User: Which surface does my nanobody cover on this Hpt domain-containing protein from Mycetocola sp.?

Target: MVNIPLLTAPAPGDAGHPPLLDLLVLEVLLAELDQDDAGLDAFLEAFMSLWPERLRRVEKSITAGDHAAGFDSALSIKVSCSMVGASRLSACGARLESLIQAKRFDEAPAMLETLRTVGEQTLSALAAVRDRGLAA

Starting nanobody: QVQLQESGGGLVQSGGSLRLSCAASRNISSFLMIGWYRQAPGNQRELVASIIGGKMKFYVDSVKGRFTISRDIAENTVYLQMNSLNPEDTAVYYCKGEEAKGGKEYNYWGKGTQVTVSS

Co-folded model of the target and the binder:
Amino acid sequence: MVNIPLLTAPAPGDAGHPPLLDLLVLEVLLAELDQDDAGLDAFLEAFMSLWPERLRRVEKSITAGDHAAGFDSALSIKVSCSMVGASRLSACGARLESLIQAKRFDEAPAMLETLRTVGEQTLSALAAVRDRGLAA
Amino acid sequence: QVQLQESGGGLVQSGGSLRLSCAASRNISSFLMIGWYRQAPGNQRELVASIIGGKMKFYVDSVKGRFTISRDIAENTVYLQMNSLNPEDTAVYYCKGEEAKGGKEYNYWGKGTQVTVSS
């Protein structure tokens, strides 16, 4: 009896990080839109255009020590990113949300540079999807 | 300023159904996102379902196939039809709306409605 070897086992998350984009999420959204590519593009564009404001809100709230605004801002980032498949940026939002929930607000500022950097990378990846489409 | 008011919560037996309503104090057609979150005692508030741009519907995995989100623009109301409820769905359900105006984001929360699912 010959077992066909698995060419690759599922790797544990590379470097312990979620991917920048989970394209399966975007494929599910496109299916929900009955393959309306223009509708998906509009959704991605809205996300990308709103990201600077979301980053600004979270930076402002953390700098001011405003726990309620910080929590709401982090939750908004976590959720909106998960909806576009921005898994890594969503994880950054989730970590910030957890720090604020646990009242570890002095640790939250370290997340701001990460949010900025991963946010830029995420927007670039989404723009590539918009320009090439999912099938590419 | 937008006010959101939830209603339709209550006590229901496992397997039962409830329909939640979220009435907005003004037109919701311009909302970037409007939807439902829930929070069980001792847990963080979590997304349940949302409508984005008036078209795309998003559901967390635990409610797919059981819950349906919809909206009525004329009534400025968003609904959550919850079928096949189980005790794990017990939580306070909150309506949230998000607007983008002039490059700024505005977030509105309702006060919540209790949903309790008994065995």

Model: It covers a helical face. Numbering each chain sequentially, CDR2 meets target L33, F43 and M83, the framework lies over target L75 and V79, and CDR3 reaches target E53, R54 and R57. All structures and substitution effects here are computed, not measured. Each candidate is compared with the template, the best design so far.

User: Would L to V at position 32 with E to R at 105 raise or lower binding?

Model: Lower it sharply, the prediction says. Binder L32 in CDR1 only grazes the target, but E105 in CDR3 forms salt bridges with target R54 and R57 and a hydrogen bond with S76. Arginine probably repels that positive pair, though the candidate has no reliable pose to inspect.

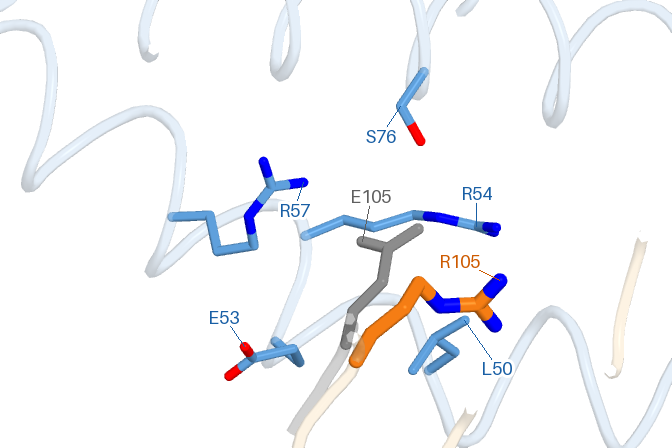
E to R at position 105, overlaid on the template's pose, with the old side chain gray, the new orange, and target residues including R54, R57 and S76 blue. These views use one predicted model apiece and draw its polar contacts as dashes; the description keeps to bonds found in a majority of the models.

User: Is S to N at position 50 with K to R at 104 worth synthesizing?

Model: Likely so: predicted binding improves, and this becomes the template. In CDR3, K104 rests against target E53, whereas R104 forms a salt bridge with it, despite target R56 nearby. Binder position 50 in CDR2 makes only glancing contact either way, so the bridge is a plausible but unisolated cause.

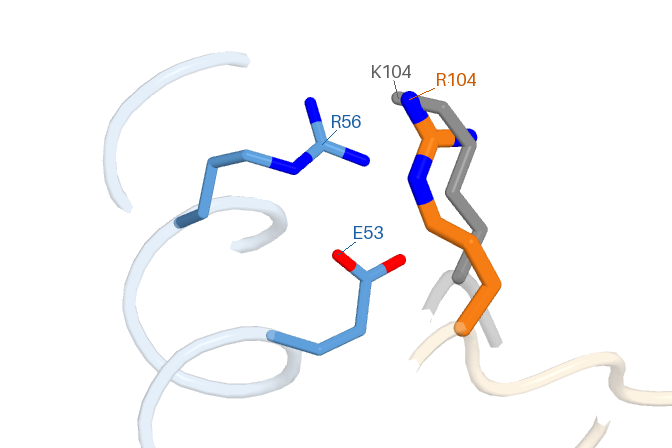
K to R at position 104, beside target E53 and R56.

User: With M to I at position 56 and F to L at 58, would binding get stronger?

Model: No, it is expected to weaken. In CDR2, M56 reaches target L29, E32, L33 and F43, while the shorter, branched isoleucine keeps only L29 and L33. Binder L58 retains target M83 and adds I4, apparently without compensating.

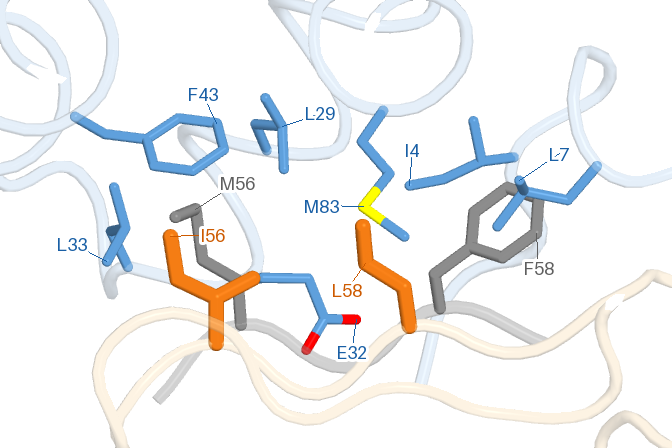
M to I at position 56 and F to L at 58, near target L29, L33, F43 and M83.

User: Which way would G to H at position 103, R to K at 104 and E to W at 105 move binding?

Model: Far down, by prediction. No dependable pose emerges, but these CDR3 substitutions replace residues that bridge to target E53, R54 and R57, and tryptophan offers the arginines no negative charge.

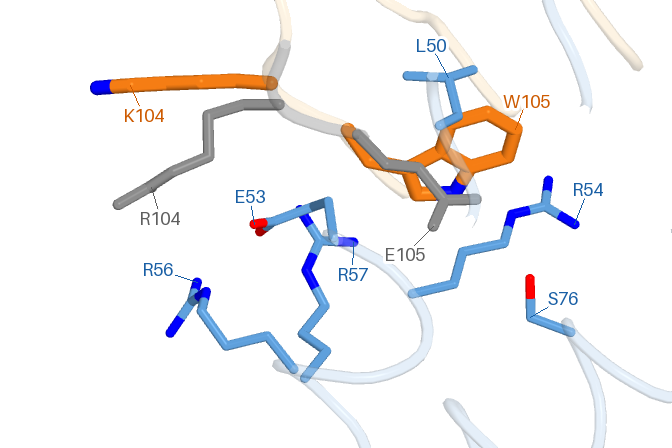
E to W at position 105 and R to K at 104, near target E53, R54 and R57.

User: Should I make R to G at position 104, E to R at 105 and N to T at 107?

Model: No, modelled binding is much worse, with no trustworthy pose. Binder N107 contributes little contact in the template. More likely, the trouble is that glycine cannot bridge to target E53, while the new arginine would face target R54 and R57.

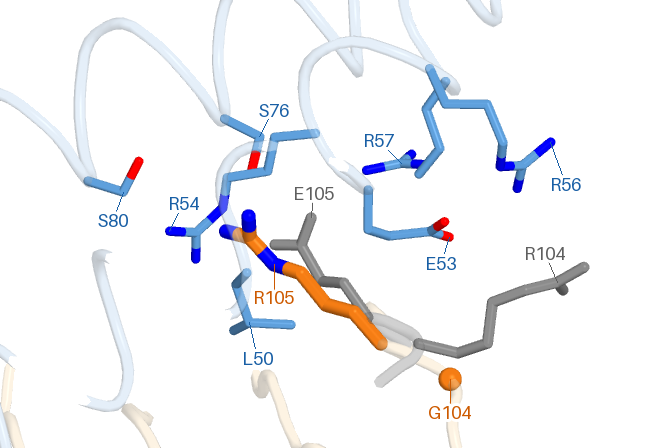
E to R at position 105 and R to G at 104, overlaid on the template's pose near target E53, R54 and R57.

User: Would G to D at position 103 with E to K at 105 strengthen binding?

Model: No, it is predicted to weaken greatly, and the pose is uncertain. Lysine again reverses the charge facing target R54 and R57. An acid at the binder's peripheral position 103 does not appear to make up for it.

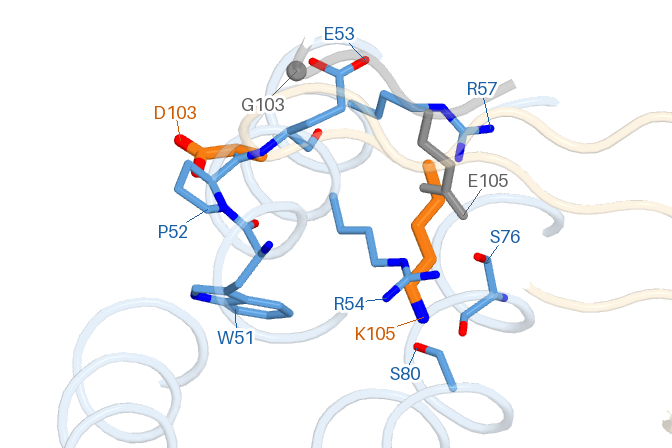
E to K at position 105 and G to D at 103, near target E53, R54 and R57.

User: Would N to M at position 50, I to W at 52 and K to L at 57 raise or lower binding?

Model: Raise it, as modelled, making this the template. The pose shifts: binder M50 settles against target M83, and the larger W52 adds target A46 to F43 and M83. Where binder K57 skims target E32, L57 lies along the target's N-terminus, with backbone hydrogen bonds to V2 and I4. More nonpolar coverage by CDR2 probably helps, though no single substitution can take the credit.

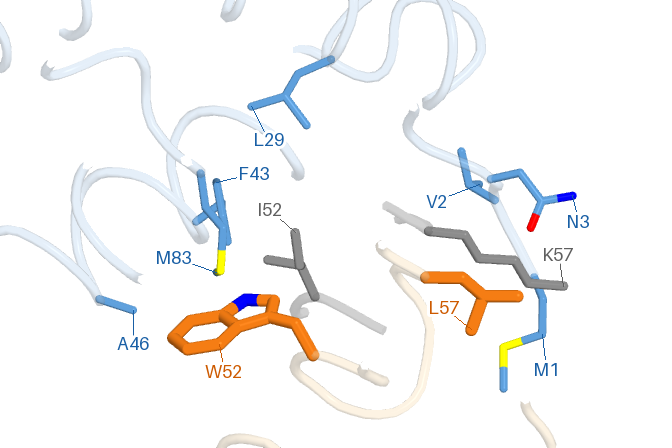
I to W at position 52 and K to L at 57, near target V2, F43, A46 and M83.

User: Is L to F at position 32, L to T at 57 and F to V at 58 worth making?

Model: No, computed binding falls. Binder F32 gains target L50, and T57 keeps the backbone bonds but loses its packing. Binder F58 touches target I4, L6, L29, F43 and M83, whereas valine reaches only L7, probably leaving that greasy patch underfilled.

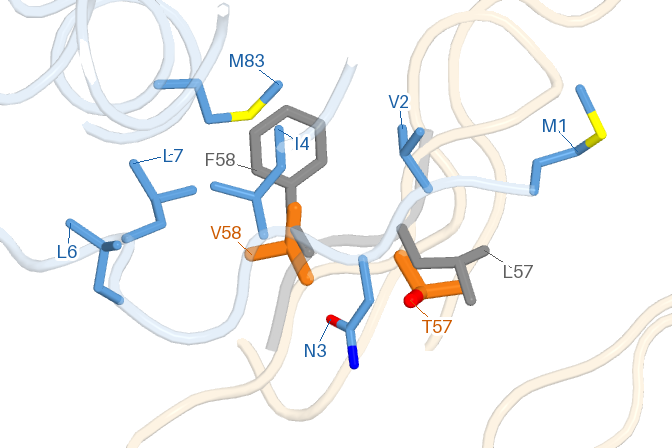
L to T at position 57 and F to V at 58, near target V2, I4, L7 and M83.

User: If the binder carries Y to I at position 59 and G to D at 103, does it bind more tightly?

Model: No, less tightly in the prediction. Binder I59 gains backbone bonds with target V2 and I4, where tyrosine makes scant contact, and position 103 stays marginal. Binder F58 loses target F43, but the contacts do not clearly explain the decline.

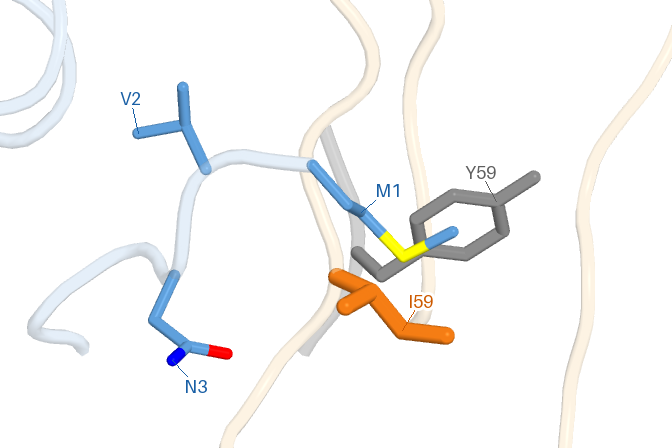
Y to I at position 59, beside target M1, V2 and N3.

User: Does binding rise or fall with L to W at position 57 and E to Y at 105?

Model: It is expected to fall steeply. Binder Y105 still lies against target R54 and R57 and even hydrogen-bonds to R54, but the salt bridges vanish, suggesting that contact cannot replace charge. Binder W57 also loses leucine's packing against the target's N-terminus.

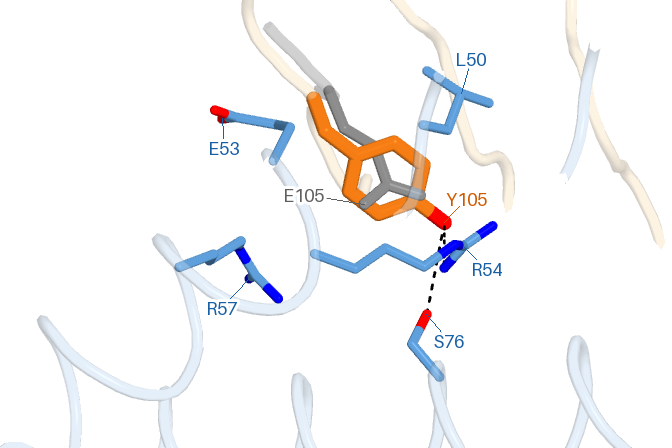
E to Y at position 105, beside target R54, R57 and S76.

User: Does M to N at position 50 with M to A at 56 merit synthesis?

Model: Likely yes: predicted binding improves, and this becomes the template. Binder N50 keeps target M83, while A56 gives up methionine's contacts with target I4, L33 and F43. The pose shifts, putting binder L57 against target L29, L33, F43 and M83, and binder K55 in a salt bridge with target D34. The small alanine may make room for its neighbours to fit better.

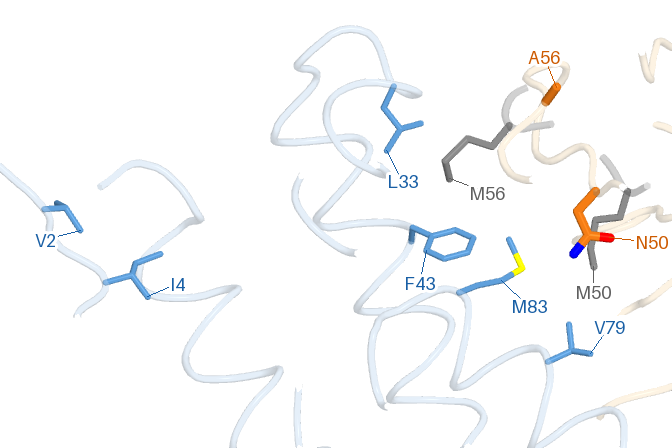
M to A at position 56 and M to N at 50, near target L33, F43 and M83.

User: Would W to M at position 52 with N to D at 107 tighten binding?

Model: No, a large loss is predicted. Binder W52 spans target L33, A42 and F43, while the slimmer methionine keeps only F43. Binder D107 gains a salt bridge with target R57 but loses asparagine's hydrogen bonds to target D72 and S76. Either loss could matter.

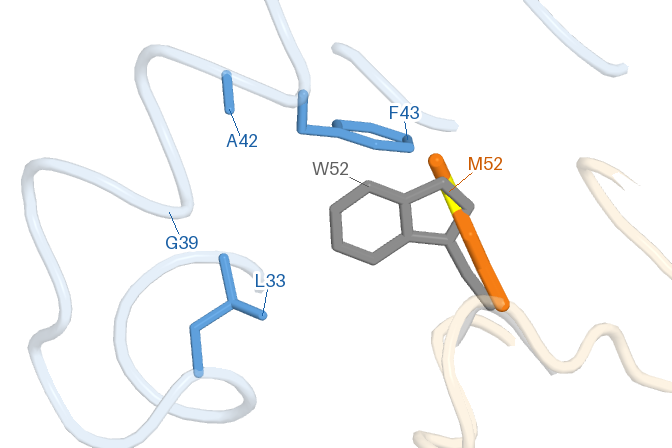
W to M at position 52, near target L33, A42 and F43.

User: Would L to I at position 57 with F to L at 58 raise or lower binding?

Model: Lower it greatly, as computed. The pose shifts, binder I57 leaves the patch around target F43 for the N-terminus, and binder L58 settles there too. The bridge to target D34 also goes. Side-chain shape seems to matter even when hydrophobicity is conserved.

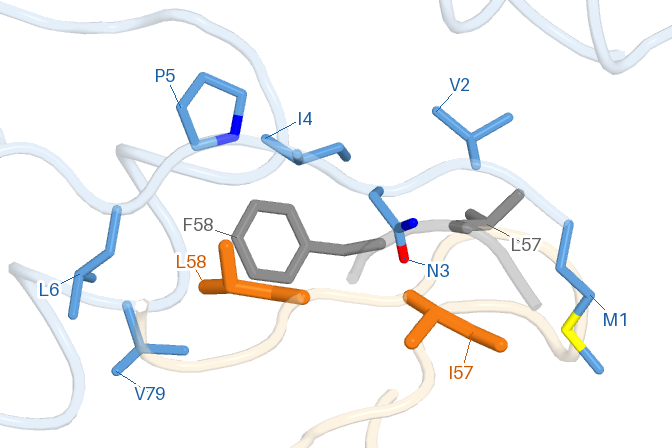
L to I at position 57 and F to L at 58, near target M1, V2, I4 and L6.

User: Is N to G at position 50 with K to G at 55 worth synthesizing?

Model: No, it is expected to bind far worse. Binder N50's contact with target M83 and K55's bridge to target D34 disappear as the pose shifts. Neither glycine holds a lasting contact, and they may also loosen CDR2.

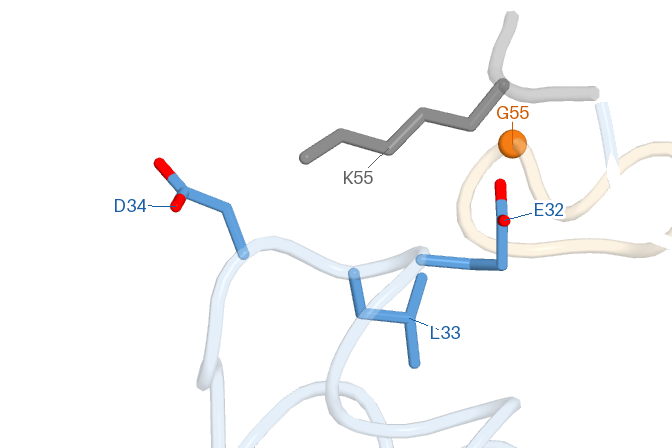
K to G at position 55, beside target E32, L33 and D34.

User: Would W to I at position 52, K to R at 55 and R to V at 104 strengthen binding?

Model: No, modelled binding drops sharply. In a shifted pose, binder I52 trades target L33 and A42 for M83, R55 bridges to target D36 instead of D34, and V104 cannot pair with target E53. Disturbing both loops probably contributes.

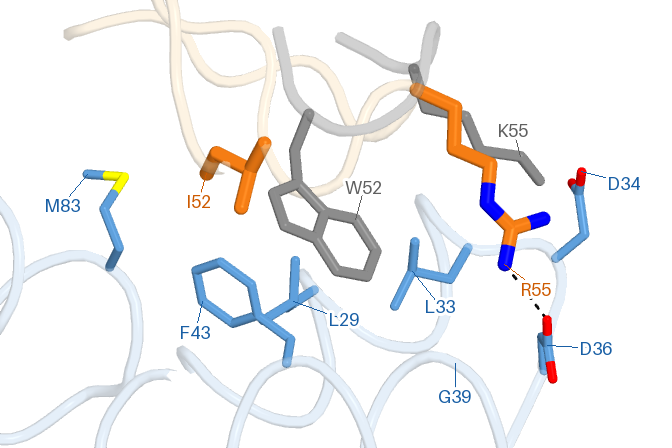
W to I at position 52 and K to R at 55, near target L33, D34, D36 and F43.

User: Which way does binding go with L to G at position 57, G to L at 103 and R to G at 104?

Model: Far down, the prediction indicates. The glycines remove packing around target F43 and the bridge to target E53, and the pose shifts. Binder L103 merely brushes target K60, seemingly offering little in return.

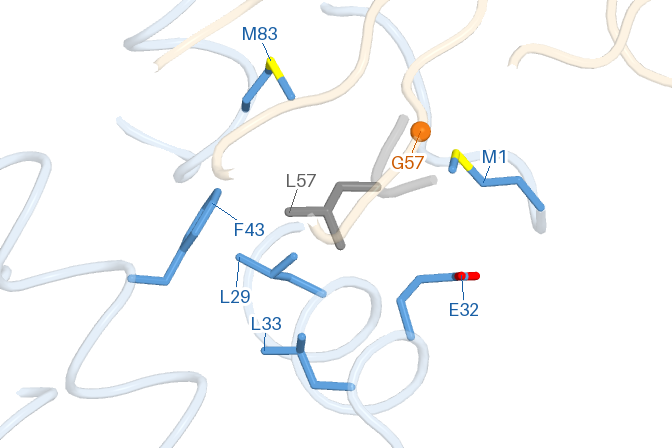
L to G at position 57, near target L29, L33, F43 and M83.

User: Which design comes out best, and what does this target want?

Model: The best carries S to N at position 50, I to W at 52, M to A at 56, K to L at 57 and K to R at 104. It is predicted to bind far better than the start, with a confidently modelled interface.

Final nanobody: QVQLQESGGGLVQSGGSLRLSCAASRNISSFLMIGWYRQAPGNQRELVANIWGGKALFYVDSVKGRFTISRDIAENTVYLQMNSLNPEDTAVYYCKGEEAKGGREYNYWGKGTQVTVSS

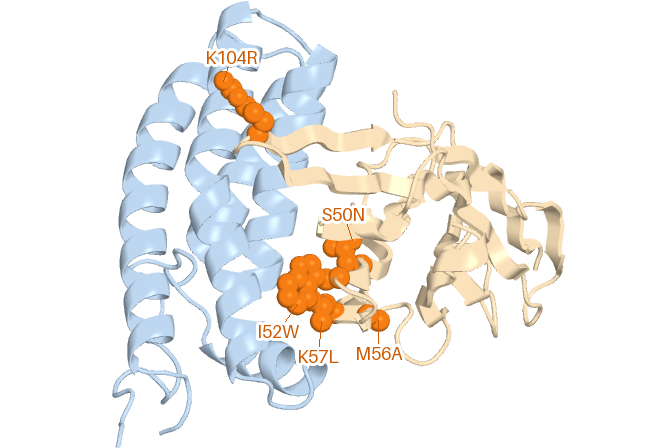
The whole final complex, target pale blue and binder pale orange, with side chains that differ from the start as orange spheres.

The predictions favor nonpolar coverage of target L29, L33, F43 and M83, using a broad aromatic at binder position 52 and leucine at 57, alongside M33, N50 and a small residue at 56. They favor complementary charges: binder K55 for target D34, R104 for target E53, E98 for target R54, and E105 for target R54 and R57. Binder Y37, L47 and W109 cover target L75 and V79, while binder N107 hydrogen-bonds to target D72 and S76.

Because the substitutions come in groups, individual roles remain inferences. Still, the predictions argue against shrinking binder W52, reshaping L57 or stripping the charges at 55 and 104. Most consistently, they disfavor replacing E105, whether with a positive or an aromatic side chain.